Nanobody swaps against a MIP18 family-like protein

The target is a MIP18 family-like domain-containing protein from Pseudomonadota: MDRGLRDRVEQALTSVIDPETGRDLVAMGLIYGIRTEGGLAEVEMTTTTRGCPLSEMLRLGAEAAVAGVPGVARAEVRLTWDPPWTPERMRPL

Starting nanobody, numbered sequentially along the chain: DVQLVESGGGLVQAGGSLRLSCAASGFTSSLIAEYWGRQAPGKGREWVSFISGKDGTTAYASSVKGRFTISRDNAKNTLYLQMNNLKPEDTALYYCAKMYLANGPVPTSWGQGTQVTVSS

The two are predicted to dock like this:
Amino acid sequence: MDRGLRDRVEQALTSVIDPETGRDLVAMGLIYGIRTEGGLAEVEMTTTTRGCPLSEMLRLGAEAAVAGVPGVARAEVRLTWDPPWTPERMRPL
Amino acid sequence: DVQLVESGGGLVQAGGSLRLSCAASGFTSSLIAEYWGRQAPGKGREWVSFISGKDGTTAYASSVKGRFTISRDNAKNTLYLQMNNLKPEDTALYYCAKMYLANGPVPTSWGQGTQVTVSS
């Protein structure tokens, strides 16, 4: 894994705001994993509520943000609710 | 820079209707999504409705489904929320948001909101 690229991907995800809280995806603890290899960036993310239509909006926003990172040739962002998100995953204010 | 201005809020009796507008100005390169949220006094933000910039797919929170309709007029760059059969629990500050691609980052622009008050 290219740690420099992974960190840039994470930083890019901070541009995507959860409309229910006004906080970015990273601050909300919605990003479960980031893997980078050979220009492929794979992101695993969740939302606060399973099945919420906002989930797809946030996934699309995350995908666009990651795809814009220099060094990323392909971005794949997938949703999961296993494990379920909990408020303890949020960063302190 | 995208600026959003909501209008159309006001005081209405229960069972009434309002149409909210969200006018956008400024340049956007690619629209990801537009949505309406609301915040009642002393409560957190609540998502209300969403429309995809990609294919126009719409979605609604269960509390408003069947009563509210989101739409967009691309020629006027304006987002609408038609609110029918309003209830006192719909009382809130309503705000629009636009998620778009800005040459790398994916910012979300927010309006300041328009107040909707539903009397019983």
């Amino acid at each position: 894994m290219d740690r420099g690229l992974r960190d840039r991907v994470e930083q890019a995800l901070t541009s995507v705001i959860d409309p229910e809280t006004g906080r970015d995806l990273v601050a909300m603890g919605l990003i479960y994993g980031i893997r980078t290899e050979g220009g492929l960036a794979e992101v695993e993310m969740t939302t606060t509520t399973r099945g919420c239509p906002l989930s797809e909006m946030l996934r699309l926003g995350a995908e666009a943000a990651v795809a814009g990172v220099p060094g990323v040739a392909r971005a794949e962002v997938r949703l999961t609710w296993d494990p379920p998100w909990t408020p303890e995953r949020m960063r302190p204010l | 820079d995208v600026q959003l201005v909501e209008s159309g809020g006001g005081l209405v009796q229960a069972g009434g209707s309002l149409r909210l507008s969200c006018a956008a100005s400024g340049f956007t390169s690619s629209l990801i999504a537009e949505y309406w949220g609301r915040q009642a006094p002393g409560k957190g933000r609540e998502w209300v409705s969403f429309i995809s910039g990609k294919d126009g797919t719409t979605a609604y929170a269960s509390s408003v489904k069947g009563r509210f309709t989101i739409s967009r007029d691309n020629a006027k760059n304006t987002l609408y929320l038609q609110m029918n059969n309003l209830k006192p629990e719909d009382t809130a500050l309503y705000y629009c948001a636009k998620m778009y691609l800005a040459n790398g980052p994916v910012p979300t622009s927010w309006g300041q909101g328009t107040q909707v008050t539903v009397s019983s």

All structures and binding outcomes here are computed, and none is measured.

The first candidate is Leu31Pro, at a CDR1 leucine that makes no lasting contact with the target. Predicted binding is reduced, and the nanobody has no reliable placement. Proline restricts the backbone, so it may distort the loop carrying the neighboring contact residues.

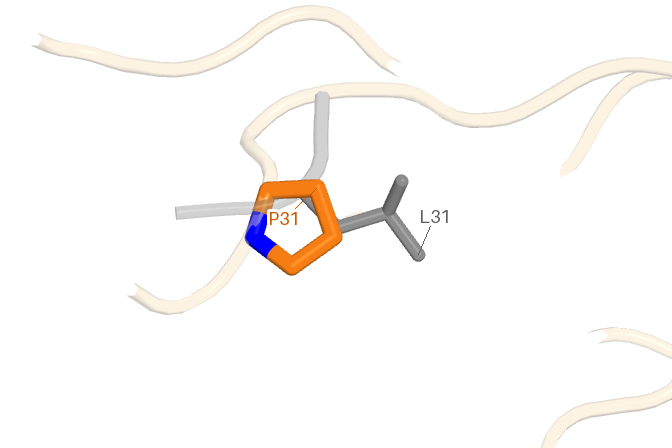
Leu31Pro, with the old side chain gray and the new one orange; target residues, blue in close-ups, are too distant to appear here. Here and below, any dashes link polar atoms that lie close in one sampled model; the text goes by what most predictions agree on, which may be fewer bonds.

Tyr35Trp enlarges a CDR1 ring lying against target Pro19 and Met57. The swap is predicted to be tolerated, with no clear gain, so the starting design remains the current lead. Tryptophan keeps both contacts, while binder Met99 trades target Met57 for Val16, suggesting a local adjustment to the larger ring.

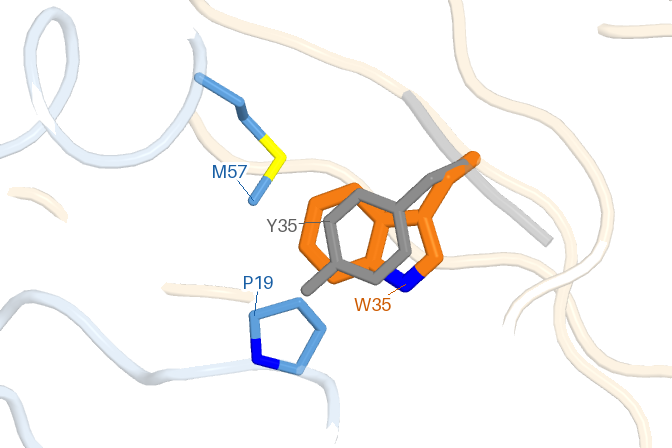
Tyr35Trp beside target Pro19 and Met57.

Met99Asp replaces a CDR3 side chain that touches target Met57. This is a much poorer predicted binder, with no dependable pose. Burying a short, charged group against a hydrophobic surface probably costs too much lost hydration.

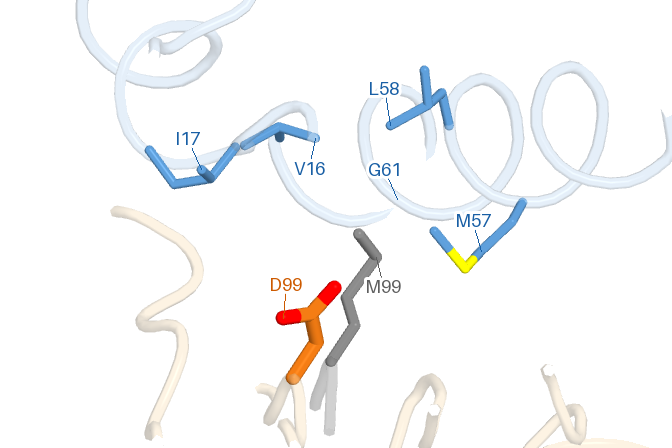
Met99Asp with target Val16, Ile17, Met57, Leu58 and Gly61.

Tyr35Ile + Met99Val + Thr108Trp changes two partners of target Met57, the first also touching Pro19, and a CDR3 threonine with no regular contact. Predicted binding is sharply reduced. The binding mode becomes uncertain; the shorter, branched side chains may fail to reach the target, though the added tryptophan could also interfere.

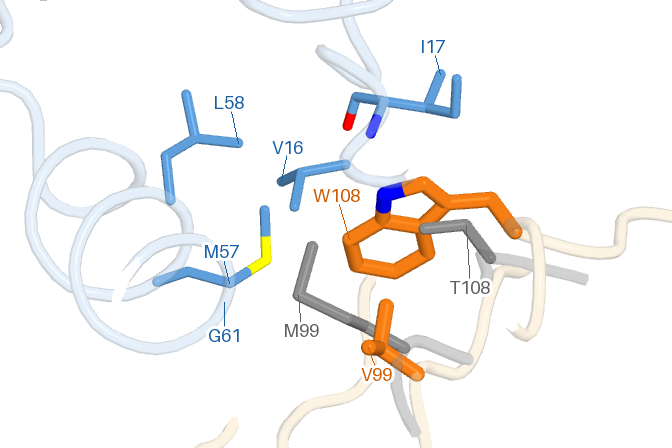
Thr108Trp and Met99Val, overlaid on the earlier pose, with target Val16, Ile17, Met57, Leu58 and Gly61.

Met99Asp + Asn103Tyr + Pro107Gln lies wholly in CDR3, where the methionine meets target Met57, the asparagine has no steady partner and the proline grazes target Ser15. The set is predicted to be very damaging, and no convincing complex emerges. Met99Asp alone has a similar effect, so little can be learned about the other two swaps.

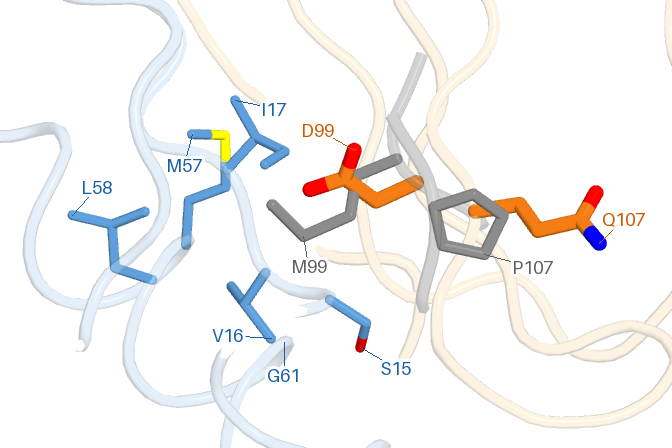
Met99Asp and Pro107Gln with target Ser15, Val16, Ile17, Met57, Leu58 and Gly61.

Tyr35His + Phe50Arg + Gly104Pro alters the ring over target Pro19 and Met57, a CDR2 ring also on Met57, and a CDR3 glycine skimming target Ala64 and Ala65. Predicted binding is greatly reduced, leaving the pose unresolved. More polar groups probably suit the target's methionine poorly, and proline may also strain CDR3.

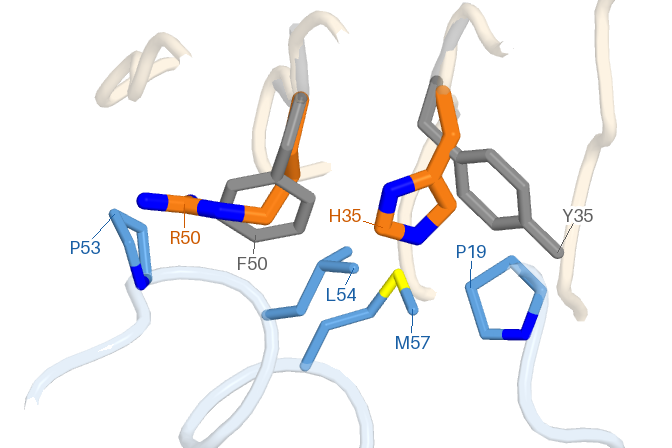
Tyr35His and Phe50Arg, overlaid on the earlier pose, with target Pro19, Pro53, Leu54 and Met57.

Ala33Ile adds bulk where a CDR1 methyl group meets target Met57. It is predicted to be harmful, and the nanobody cannot be placed with confidence. Both residues are hydrophobic, so limited room is the likely cause.

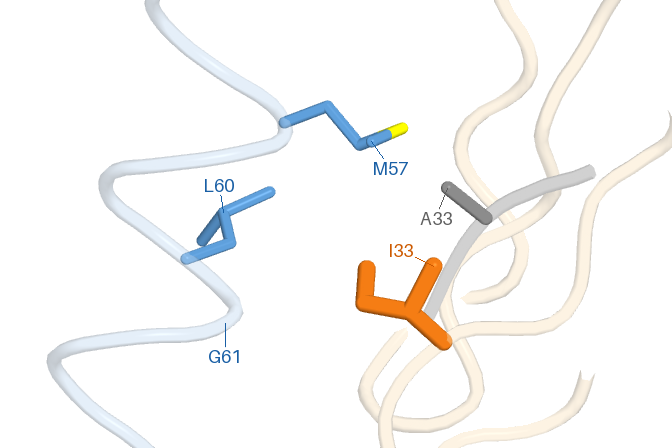
Ala33Ile near target Met57, Leu60 and Gly61.

Next is Ile32Tyr + Gly104Ile + Val106Asn. In CDR1, Ile32 rests on target Leu60. In CDR3, Gly104 brushes target Ala64 and Ala65, while Val106 covers those alanines and Gly61 and makes a backbone hydrogen bond to target Ser15. The candidate is a far poorer predicted binder, without a trustworthy pose. A polar asparagine may mismatch this nonpolar helix face, or either enlarged residue may crowd it.

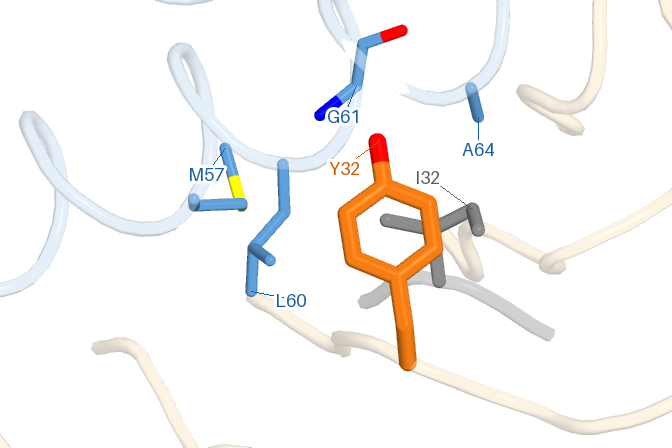
Ile32Tyr with target Met57, Leu60, Gly61 and Ala64.

Pro105Ile replaces a CDR3 proline that only just reaches target Ser15. Predicted binding is essentially unchanged, and the swap is not kept. Isoleucine sits more fully against Ser15, and binder Ile32 picks up target Gly61, but this extra packing seems to be worth little.

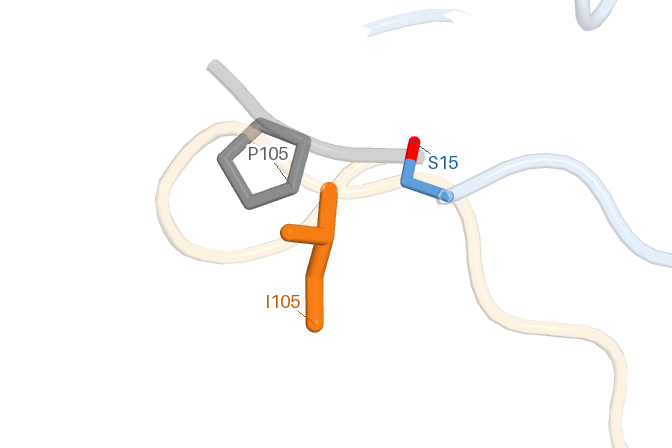
Pro105Ile beside target Ser15.

Thr57Tyr + Ala102Arg + Pro105Arg changes that same proline and two residues without steady contacts, in CDR2 and CDR3. Predicted binding is improved, and this becomes the current lead. Binder Tyr57 lies against target Glu56, Arg105 touches target Ser15 and hydrogen-bonds to Thr14, and Arg102 finds no consistent partner. Longer side chains reaching the site's polar rim may explain the gain, although no one swap can be credited.

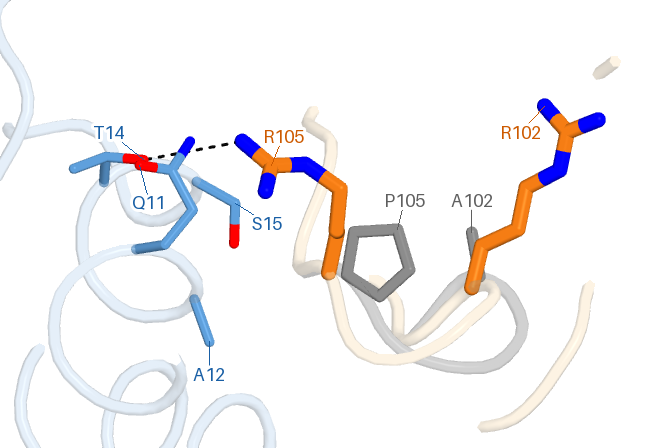
Pro105Arg and Ala102Arg with target Gln11, Ala12, Thr14 and Ser15.

Ile32Thr + Tyr35Phe + Phe50His edits the isoleucine now on target Leu60 and Ala64, the tyrosine on Pro19 and Met57, and the phenylalanine on Glu56 and Met57. The combination is predicted to be severely harmful and yields no well-defined complex. Threonine and histidine plausibly weaken the hydrophobic cover of the helix; the effect of losing the tyrosine hydroxyl cannot be separated out.

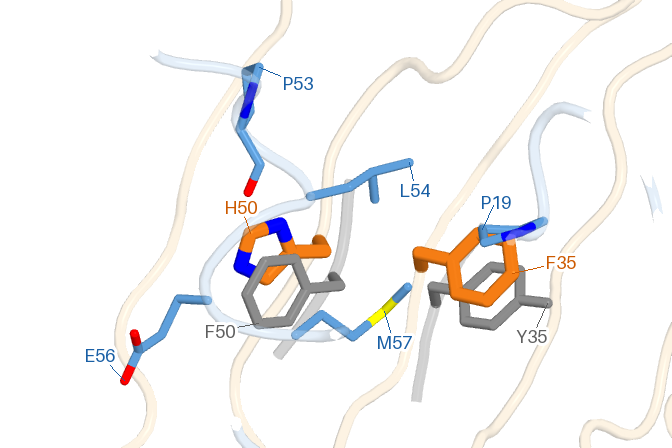
Phe50His and Tyr35Phe with target Pro19, Pro53, Leu54, Glu56 and Met57.

Pro107Glu changes a CDR3 residue with no persistent target contact in the current lead. It is predicted to be advantageous and is carried forward. Glutamate has no steady partner either, so contacts do not explain the gain; loop flexibility or charge might contribute.

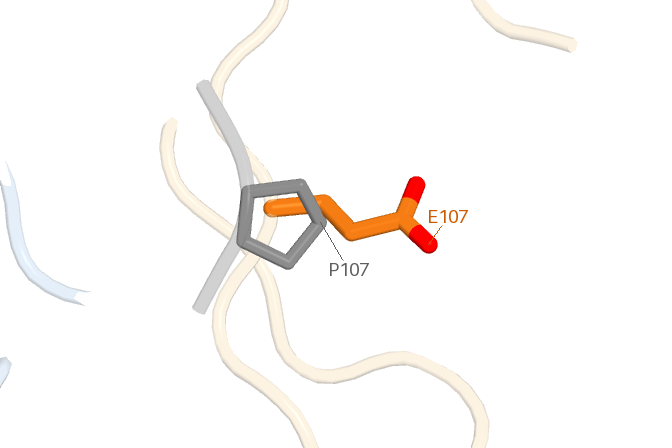
Pro107Glu, with no target residue near enough to draw.

Tyr35Trp returns on the updated lead, where the tyrosine still touches target Pro19 and Met57. This time predicted binding is reduced. Tryptophan holds both contacts, but binder framework residue Trp47 loses a backbone hydrogen bond to target Glu20. The larger ring may require an adjustment that the starting design absorbs more easily than this one.

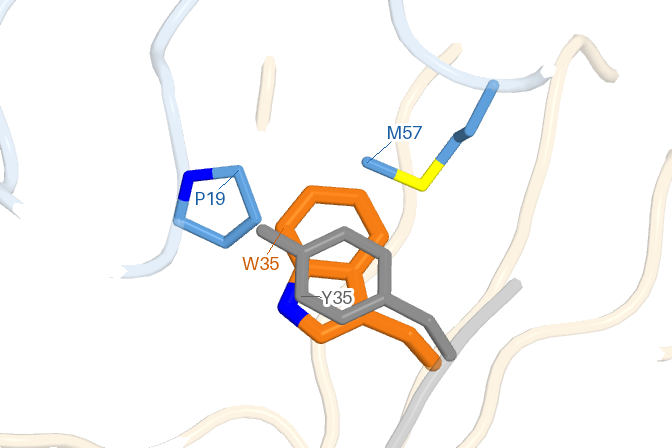
Tyr35Trp against target Pro19 and Met57.

Ser52Phe puts a ring where a CDR2 serine lightly brushes target Leu60. The result is a much poorer predicted binder. Phenylalanine contacts target Glu56, Met57 and Leu60, while binder Trp47 gains target Cys52 and binder Ala59 gains target Pro53. However, the Trp47 hydrogen bond to target Glu20 disappears, suggesting that the bulk pushes the nanobody into a less favorable seat.

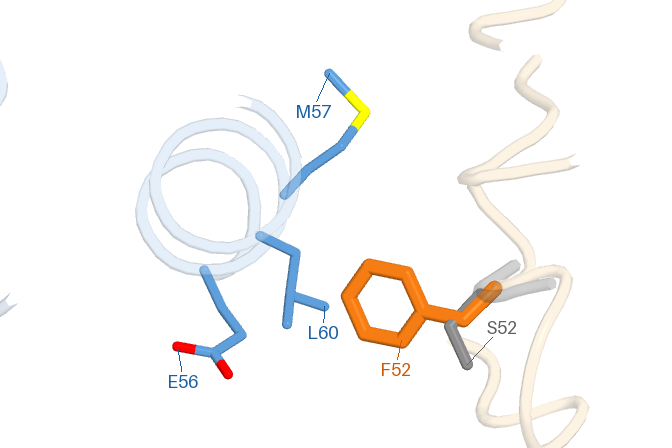
Ser52Phe with target Glu56, Met57 and Leu60.

Glu34Thr removes a CDR1 charge that has no regular contact with the target. The candidate is a better predicted binder and becomes the current lead. Threonine adds no contact to account for this. It may support the strand holding binder Ala33 and Tyr35, both partners of target Met57.

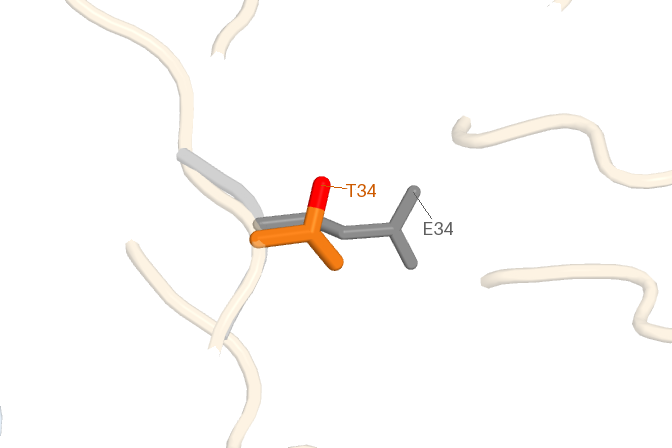
Glu34Thr, with no target residue within drawing range.

Gly53Asp adds an acid at a CDR2 position with no stable target contact. The swap is predicted to be damaging. Aspartate finds no partner, while binder Ile32 gains target Gly61 and binder Val106 regains its backbone hydrogen bond to target Ser15. These contacts leave the decline unexplained; the loop may need glycine's flexibility.

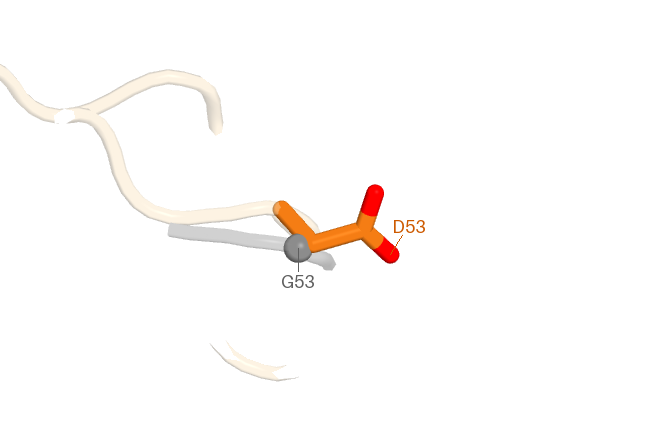
Gly53Asp, with no target residue close enough to show.

Gly53Trp + Tyr57Ser + Arg102Ala changes three binder residues, of which only the tyrosine has a steady partner, target Glu56. Predicted binding is strongly reduced. None of the new residues holds a contact. Although binder Val106 recovers its bond to target Ser15, Ala33 leaves target Met57, Tyr35 leaves target Pro19, and Trp47 loses its bond to target Glu20. Such scattered losses suggest that the whole nanobody shifts.

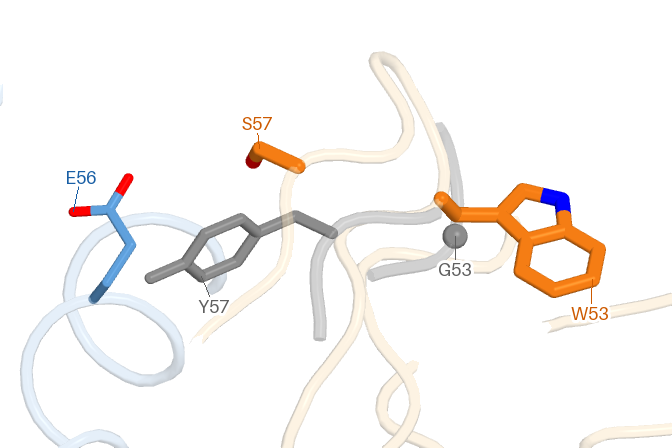
Tyr57Ser and Gly53Trp with target Glu56.

Ile32Phe exchanges the branched side chain on target Leu60 and Ala64 for a ring. It is predicted to be highly damaging, with no credible placement. Hydrophobicity alone is apparently not enough here, and shape probably matters too.

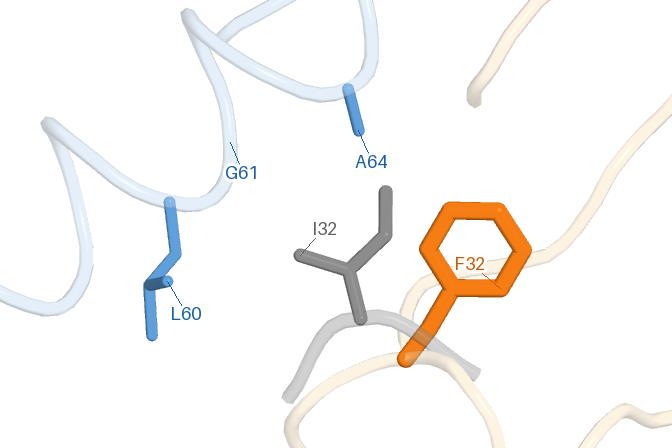
Ile32Phe, overlaid on the earlier pose, with target Leu60, Gly61 and Ala64.

The best design carries Glu34Thr + Thr57Tyr + Ala102Arg + Pro105Arg + Pro107Glu. It is a far better predicted binder than the start, with a confidently modelled interface.

Final sequence: DVQLVESGGGLVQAGGSLRLSCAASGFTSSLIATYWGRQAPGKGREWVSFISGKDGYTAYASSVKGRFTISRDNAKNTLYLQMNNLKPEDTALYYCAKMYLRNGRVETSWGQGTQVTVSS

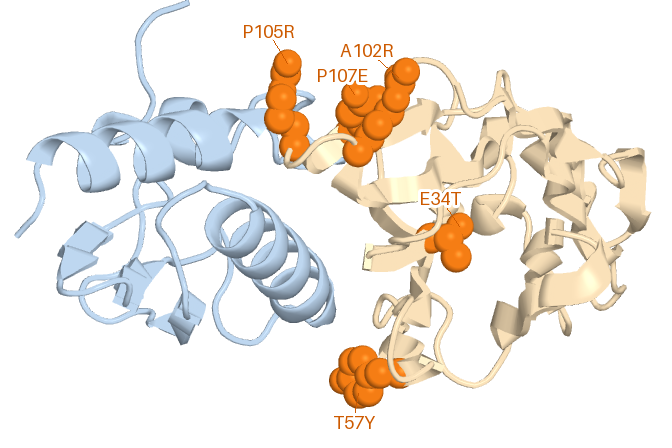
The whole final complex, with the target pale blue, the binder pale orange and side chains that differ from the start as orange spheres.

The predictions favor a closely fitted hydrophobic surround for target Met57: a small alanine at binder position 33, aromatic Tyr35 and Phe50, and flexible, uncharged Met99. Branched aliphatic residues suit the rest of that helix, with binder Ile32 on target Leu60 and Ala64, and binder Val106 spanning target Ser15, Val16, Ala64 and Ala65. The framework also contributes, placing Trp110 on target Ile17, Arg45 on target Glu20, and Trp47 on target Pro53, Leu54 and Glu20, with a backbone hydrogen bond to the last.

Around this core, the predictions favor binder Tyr57, Arg102 and Arg105 as a group, though only the tyrosine retains a steady contact in the final complex. They also favor Thr34 and Glu107, which seem to act indirectly. They disfavor extra bulk at binder positions 32, 33 and 52, aspartate at 53 or 99, and proline at 31, while tryptophan at 35 is neutral at best. Preserving the fit of the core appears to matter more than adding contacts.